The target is a DNA-binding response regulator of the OmpR family: MPKKIIIIEDDPDILDIMTYILSDEGYEVLAATNSKPLEQVHLIEPMLILMDNRLTDGYGQDYCKQFKNNPATRRYPIVLVSASTGLERMAAESEADGYLKKPFDITELVELVKKFE

The starting antibody Fv, with heavy (HC) and light (LC) chains each numbered sequentially: VH: EVQLVQSGAEVKKPGASVKVSCKASGYTFTDYFIHWVRQAPGQGLEWIGGINPSNGNTKYRQKFQGRVTMTADTSTSTVYMELSSLRSEDTAVYYCARHQRNLDFKNYTGGMDVWGQGTLVTVSS VL: DVQVTQSPSSLSASVGDRVTITCRSSQSLLIKLFGNRLSWYLHKPGKAPQLLIYEASNRASGVPDRFSGSGSGTDFTLTISSLQPEDFATYYCMQTKNHPYTFGQGTKVEIK

Co-folded model of the target and the binder:
């Protein structure tokens, strides 16, 4: 079964780059510029959700908190992505499974994702 | 010297399976994807799928999904492609080719720069 | 799936001729910072394909400078400035932006 990753990133260039890198590494990537794929996680069954914290339709930390407070969605791993200096605290408070600070290089992205395999 | 050396030609009957090997040498095996491309008589090049030897992940063209399995053995630097339920239209020359993983763009070489010599698979009654 | 279409499907030429082959993609192959995910290959019967051009315009190691690639986004061109006897072959473009990877149909360059 291909390992599936949801990527939510509102910058289409960054989304394109992340999608290209992870697809080449062999993951099946479902990419979006908004939070809509989160409505279908039970159909997708992602290995990992990579979610930018600042989104056009809300904040990744709030979506993460909602997921972790709901037994039906708590199991899906979530990594928050942000340039914010408070990212580590935001990830802890929302019970995220990790965080990725911007800017990051290609190796940081690939190695982070590999941890959830 | 960078090389991909493939196993020899195969003759198979319809319904059988074939397993073609591709042994890599002269480079860091896990730094490159291995892709399989075939050419049937009178046809163009067709991508079958690929494998990332660093994590074992595979991608297959949908028409081969369920009939193809690619594996990598890092201890021998060898990739295998197994194609099952063979049909006459699977008669082709099968190539393996490497494609650099894009983890260090300073040393990134785009495209499939090194190819195996090809393996003829003939499927006939 | 991303479709790539070559033109022409075949051509006849003489040694010394300038040859131009085009490749059109059904969607943009450009990725910011990584460039165009398009490559060109030469293929002769009985031999493995040979990489000529990667990232639309970069010559692969050992490829003579008579081969050049140009274009961006959806439209790409391979040019052979002065055709040599060893250049009679079939040429393929391939996109590697999205899986499945797809080749053009090929352009056979034949001696006139």
């Amino acid at each position: 079964m291909p390992k599936k990753i949801i990527i939510i990133e509102d910058d289409p260039d960054i989304l394109d780059i992340m999608t290209y890198i992870l697809s080449d590494e062999g993951y099946e990537v479902l990419a979006a510029t908004n939070s809509k794929p989160l409505e279908q996680v039970h159909l997708i069954e992602p290995m990992l959700i990579l979610m930018d914290n600042r989104l056009t339709d809300g904040y990744g930390q709030d979506y993460c908190k909602q997921f972790k407070n709901n037994p039906a969605t708590r199991r899906y791993p979530i990594v928050l992505v942000s340039a914010s200096t408070g990212l580590e605290r935001m990830a802890a408070e929302s019970e995220a499974d990790g965080y990725l600070k911007k800017p990051f290089d290609i190796t940081e992205l690939v190695e982070l994702v590999k941890k959830f395999e | 010297e960078v090389q991909l050396v493939q196993s020899g030609a195969e003759v198979k009957k319809p319904g059988a399976s074939v397993k073609v090997s591709c042994k890599a040498s002269g480079y860091t095996f896990t730094d490159y994807f291995i892709h399989w491309v075939r050419q049937a008589p009178g046809q163009g090049l067709e991508w079958i799928g690929g494998i990332n030897p660093s994590n074992g992940n595979t991608k297959y063209r949908q028409k081969f999904q369920g009939r193809v399995t690619m594996t990598a053995d890092t201890s021998t630097s060898t990739v295998y492609m197994e194609l099952s339920s063979l049909r006459s239209e699977d008669t082709a020359v099968y190539y393996c080719a490497r494609h650099q993983r894009n983890l260090d763009f300073k040393n990134y070489t785009g495209g499939m720069d090194v190819w195996g010599q090809g393996t003829l698979v003939t499927v006939s009654s | 799936d991303v479709q790539v279409t070559q033109s022409p499907s075949s051509l006849s030429a003489s040694v010394g001729d300038r040859v131009t082959i085009t490749c059109r993609s059904s969607q943009s192959l450009l990725i910011k910072l990584f460039g165009n995910r398009l490559s060109w290959y030469l293929h002769k019967p009985g031999k493995a394909p040979q990489l000529l051009i990667y990232e639309a315009s970069n010559r692969a190691s050992g490829v003579p400078d008579r081969f050049s690639g140009s274009g961006s986004g959806t439209d790409f061109t391979l040019t052979i400035s002065s055709l040599q006897p060893e250049d009679f072959a079939t040429y393929y473009c391939m996109q590697t932006k999205n899986h499945p990877y797809t080749f053009g149909q090929g352009t056979k360059v034949e001696i006139k």

All structures and binding effects here come from computation rather than measurement.

## LC Arg37 to Gly

What does LC Arg37 to Gly do to binding? It severely impairs predicted binding. In the starting design, our first baseline, this CDR-L1 arginine lies against target Tyr20 and hydrogen-bonds to it. Glycine has no side chain to cover the ring, which may explain the loss, but the variant cannot be placed reliably on the target.

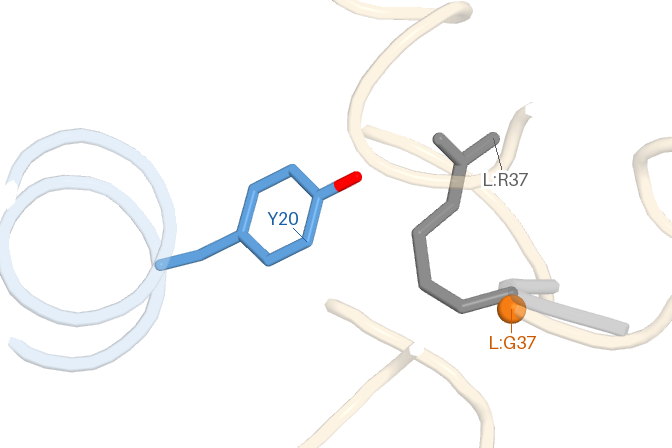
LC Arg37 to Gly overlaid on the baseline pose, with the old side chain in gray, the new residue in orange and target Tyr20 in blue. In every panel, a dashed line is a polar contact in that particular model; the text follows the consensus of the predictions, so the two can differ.

## LC Arg37 to Trp

Is LC Arg37 to Trp harmful or helpful? Very harmful, the prediction says. Again no dependable binding arrangement emerges, so the new contacts are unknown. Since both the smallest and the largest residue fail, the space beside target Tyr20 probably suits arginine's long, flexible shape.

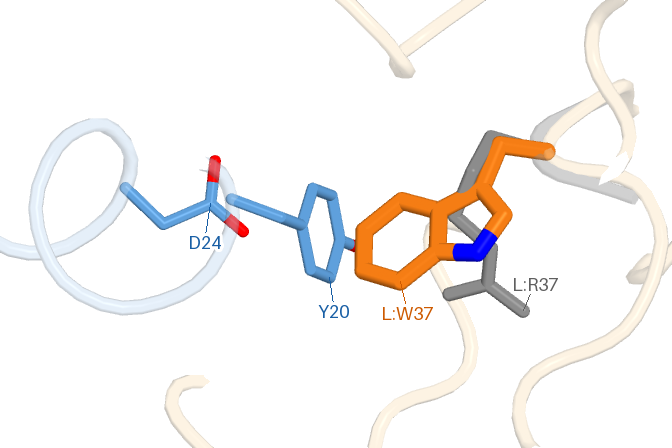
LC Arg37 to Trp overlaid on the baseline pose, beside target Tyr20 and Asp24.

## HC His99 to Arg

Does HC His99 to Arg reduce affinity for the target? No, it raises the predicted affinity. The histidine, in CDR-H3, has no lasting contact with the target, whereas arginine forms a salt bridge with Asp24 on a target helix. Greater reach and a dependable positive charge likely account for the gain. This variant becomes the baseline.

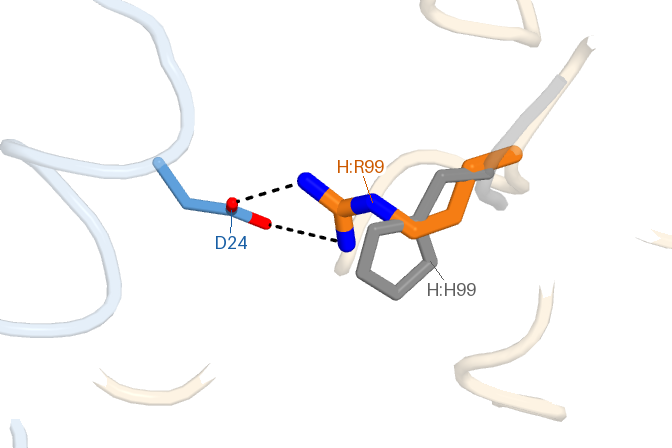
HC His99 to Arg, with target Asp24.

## HC Leu103 to Phe and Phe105 to Met

How does binding respond to HC Leu103 to Phe together with HC Phe105 to Met? It is predicted to weaken. In CDR-H3, Leu103 grazes target Ile106 and Thr107, and its replacement only grazes target Glu25. HC Phe105 rests against target Ile106, while methionine finds no steady partner. Losing that hydrophobic contact may outweigh a new hydrogen bond from HC Asn55 to target Glu117, but neither replacement can be blamed alone.

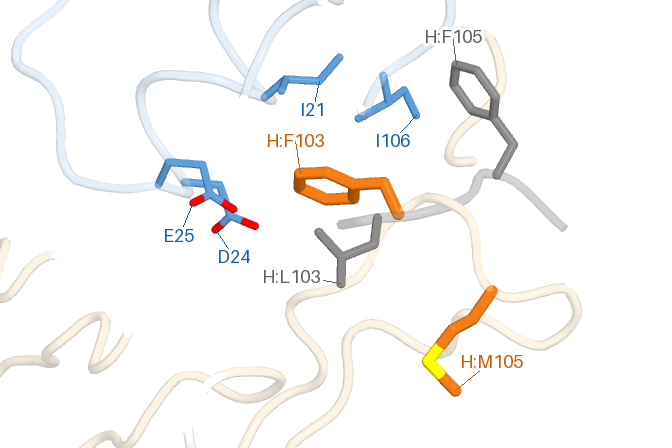
HC Leu103 to Phe and Phe105 to Met, with target Ile21, Asp24, Glu25 and Ile106.

## HC Phe105 to Tyr

Does HC Phe105 to Tyr help or harm? Neither, apparently: computed binding is about the same. Both rings lie against target Ile106, suggesting that the ring supplies the contact and the hydroxyl adds little. The baseline keeps phenylalanine.

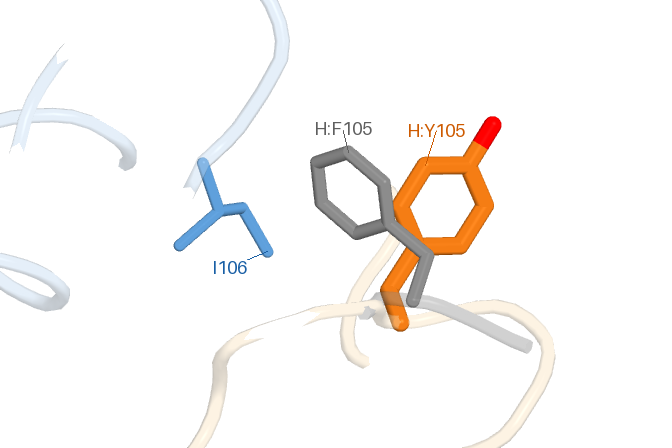
HC Phe105 to Tyr, with target Ile106.

## HC Asn102 to Val

Does HC Asn102 to Val lower affinity? Yes, modelled affinity falls. This CDR-H3 asparagine hydrogen-bonds to target Asp24. Valine's side chain cannot, and it settles against target Ile106 instead, while HC Tyr108 gains contact with target Tyr20. The added packing seemingly fails to repay the lost polar bond.

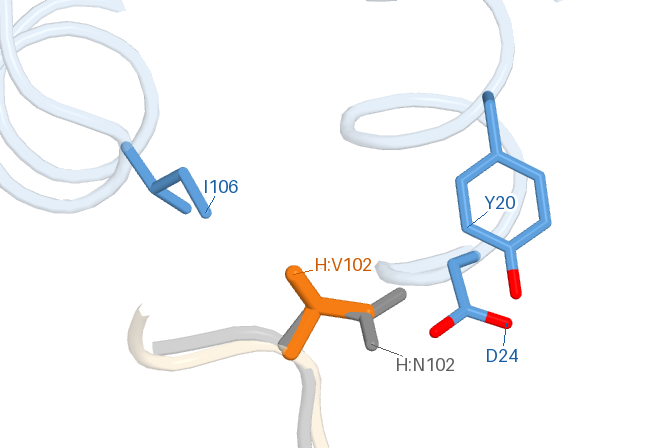
HC Asn102 to Val, with target Tyr20, Asp24 and Ile106.

## HC Arg99 to Tyr

How would you characterise the outcome of HC Arg99 to Tyr? Greatly impaired binding, by prediction. The salt bridge to target Asp24 gives way to glancing contact with target Tyr20 and Asp24, and HC Lys59 loses its hydrogen bond to the backbone of target Tyr27. Tyrosine is large but neutral, so size appears to be no substitute for charge here.

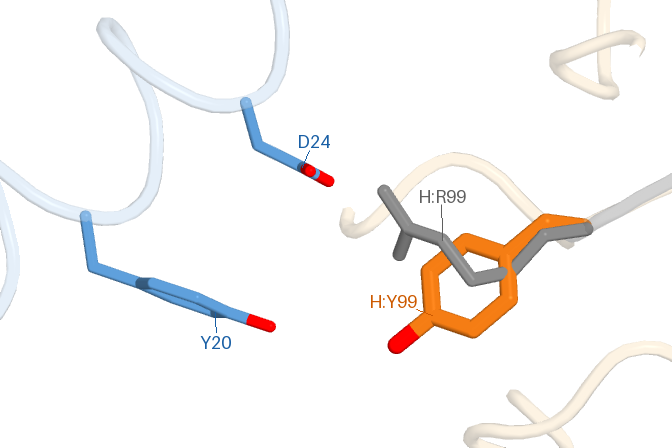
HC Arg99 to Tyr, with target Tyr20 and Asp24.

## HC Asp104 to Leu

Is HC Asp104 to Leu harmful or helpful? Harmful, going by the computed binding. The aspartate only brushes target Ile106, and leucine makes no stable contact. Around it, HC Leu103 takes over from HC Phe105 against target Ile106, and HC Asn55 loses its hydrogen bond to the backbone of target Glu25. The aspartate may therefore matter indirectly, by shaping CDR-H3.

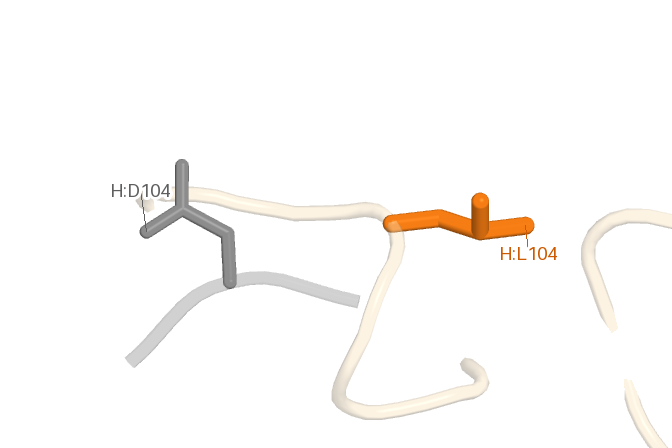
HC Asp104 to Leu, with the baseline binder overlaid on the variant's pose and no target residue near enough to draw.

## LC Lys97 to Arg

Does LC Lys97 to Arg reduce affinity? No, affinity is predicted to rise. The CDR-L3 lysine merely skims target Tyr20, while arginine forms a salt bridge with target Asp16. The charge is the same, so arginine's longer reach and broad guanidinium group probably make the difference. LC Arg37 loses its hydrogen bond to target Tyr20, which suggests that bond is dispensable. The replacement joins the baseline.

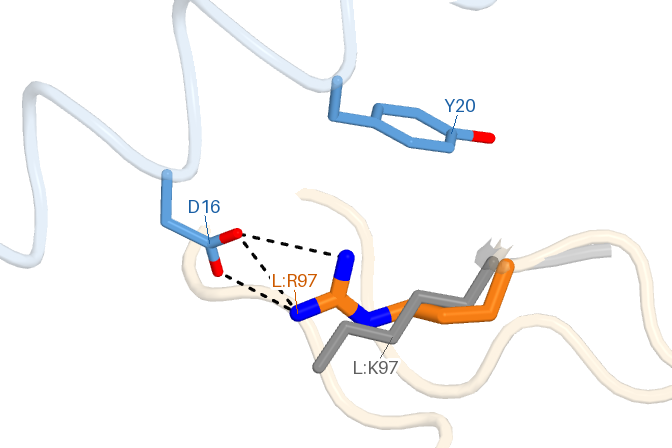
LC Lys97 to Arg, with target Asp16 and Tyr20.

## HC Arg99 to Gln

What happens to binding with HC Arg99 to Gln? It is predicted to suffer badly. Glutamine can donate hydrogen bonds but cannot form the salt bridge to target Asp24, and the modelled complex is too uncertain to show new contacts. With histidine, tyrosine and glutamine all trailing arginine, this position seems to need both length and positive charge.

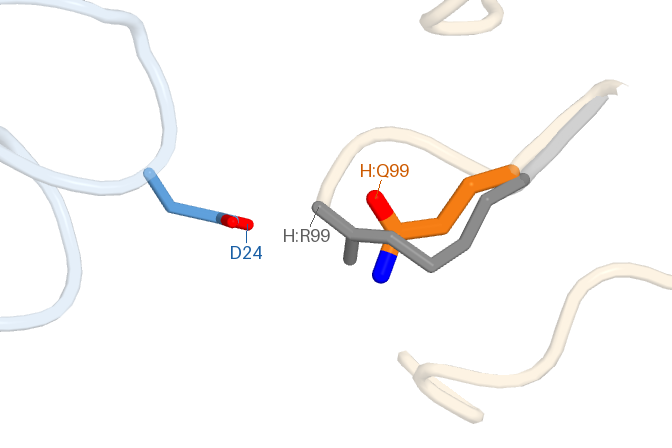
HC Arg99 to Gln overlaid on the baseline pose, with target Asp24.

## HC Ser54 to Asn and LC Tyr101 to Trp

Is pairing HC Ser54 to Asn with LC Tyr101 to Trp harmful or helpful? Helpful, according to the prediction. In CDR-H2, residue 54 keeps its backbone hydrogen bond to target Lys114, and asparagine adds one through its side chain. In CDR-L3, tryptophan gives up tyrosine's hydrogen bond to target Asp24 and hardly meets that residue.

Elsewhere, HC Lys59 gains hydrogen bonds to the backbone and side chain of target Ser23, and HC Phe105 reaches target Ile21. These gains plausibly outweigh the loss, though neither replacement can be credited separately. Both enter the baseline.

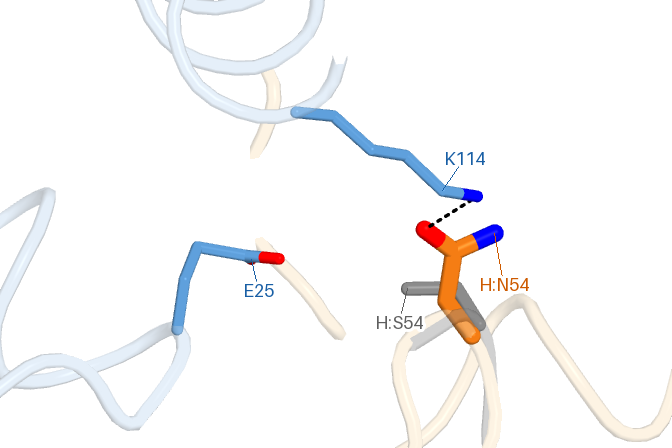
HC Ser54 to Asn, with target Glu25 and Lys114.

## HC Asn55 to Ser

Does HC Asn55 to Ser cost affinity? No, it leaves the expected affinity about where it is. This CDR-H2 asparagine hydrogen-bonds to the backbone of target Glu25, while the shorter serine makes only faint contact with target Lys3, Glu25 and Glu117. Perhaps neighbouring HC Asn52 and Asn57 hold that backbone well enough. The baseline retains asparagine.

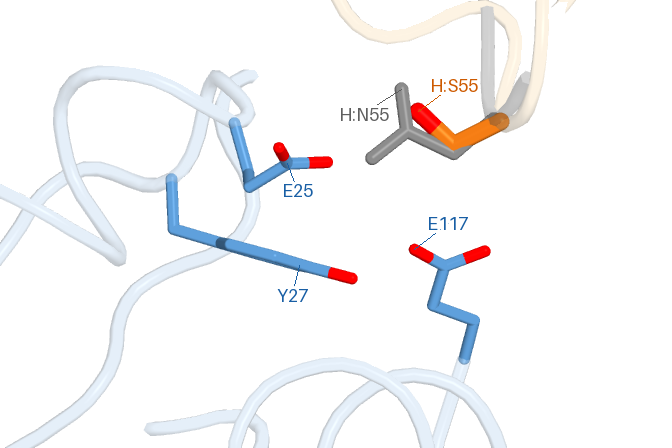
HC Asn55 to Ser, with target Glu25, Tyr27 and Glu117.

## LC Leu33 to Tyr

How does LC Leu33 to Tyr affect binding? It impairs modelled binding. Either side chain at this CDR-L1 position sits against target Ile17, so the contacts do not explain the difference. Leucine stays.

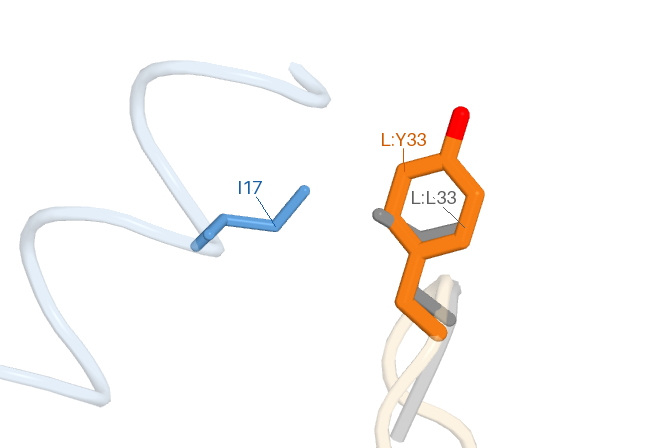
LC Leu33 to Tyr, with target Ile17.

## HC Asn57 to Asp

Does HC Asn57 to Asp help or harm? It harms predicted binding greatly. The CDR-H2 asparagine hydrogen-bonds to target Lys3 and the backbone of target Glu25. Aspartate keeps the contact with target Gly26 and forms a salt bridge with that lysine, but loses the backbone bond, presumably because its side chain has no hydrogen to donate.

HC Asn54 also loses its bonds to target Lys114, and HC Lys59 its bond to the backbone of target Ser23. A new salt bridge seems a poor trade for this network.

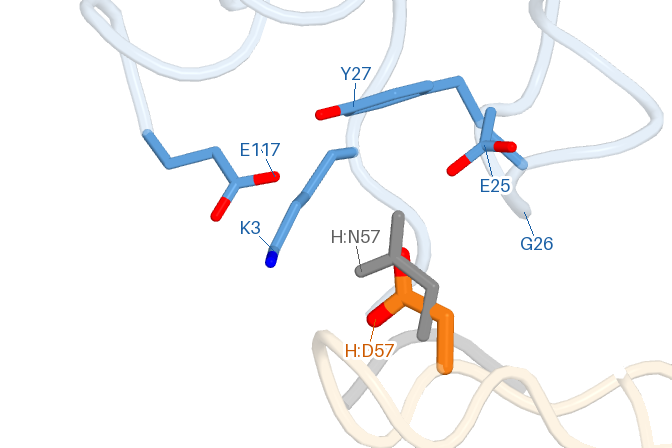
HC Asn57 to Asp, with target Lys3, Glu25, Gly26, Tyr27 and Glu117.

## LC Arg97 to Lys

Does LC Arg97 to Lys reduce affinity? Yes, computed affinity drops sharply. The salt bridge disappears, leaving lysine in marginal contact with target Asp16 and Tyr20. HC Asn54 loses its side-chain bond to target Lys114, and HC Tyr108 no longer rests on target Asp24 and Ile106. Arginine here may help steady the wider interface.

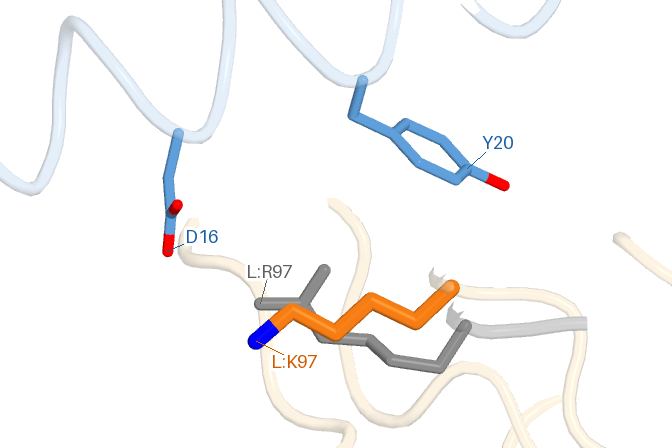
LC Arg97 to Lys, with target Asp16 and Tyr20.

## What the target asks of a binder

The best design carries HC Ser54 to Asn, HC His99 to Arg, LC Lys97 to Arg and LC Tyr101 to Trp. Its interface is confidently modelled, and it is predicted to bind far better than the start.

Its sequence: VH: EVQLVQSGAEVKKPGASVKVSCKASGYTFTDYFIHWVRQAPGQGLEWIGGINPNNGNTKYRQKFQGRVTMTADTSTSTVYMELSSLRSEDTAVYYCARRQRNLDFKNYTGGMDVWGQGTLVTVSS VL: DVQVTQSPSSLSASVGDRVTITCRSSQSLLIKLFGNRLSWYLHKPGKAPQLLIYEASNRASGVPDRFSGSGSGTDFTLTISSLQPEDFATYYCMQTRNHPWTFGQGTKVEIK

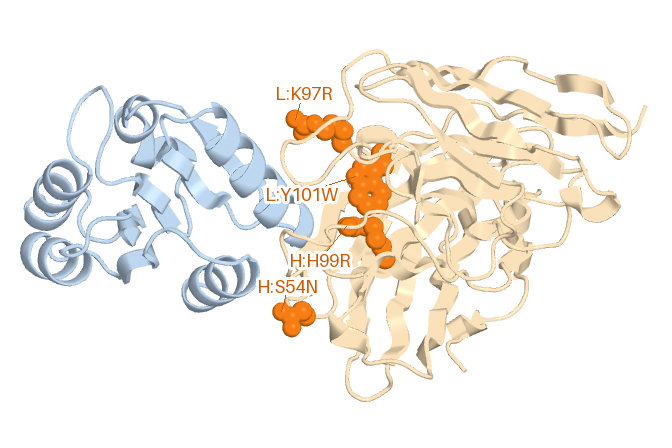
The whole final complex, with the target pale blue, the binder pale orange and side chains that differ from the start as orange spheres.

The predictions favor positive side chains facing the target's acidic helical surface. LC Lys32 pairs with target Asp13, LC Arg97 with target Asp16, HC Arg99 with target Asp24, and HC Arg101 with target Glu25. At HC 99 and LC 97, arginine beats every alternative tried.

They also favor covering target Ile17, Tyr20, Ile21 and Ile106, using LC Ile31, Leu33, Phe34 and Arg37, HC Tyr108, and phenylalanine or tyrosine at HC 105. Around target Ser23, Glu25, Tyr27 and Lys114, they favor hydrogen-bonding partners in CDR-H2, especially a neutral amide at HC 57, while HC 55 tolerates serine.

The predictions argue against glycine or tryptophan at LC 37, tyrosine at LC 33, aspartate at HC 57, and hydrophobic replacements such as valine at HC 102 or leucine at HC 104. They strongly disfavor giving up the arginines that face target Asp16 and Asp24, even for a lysine of the same charge at LC 97.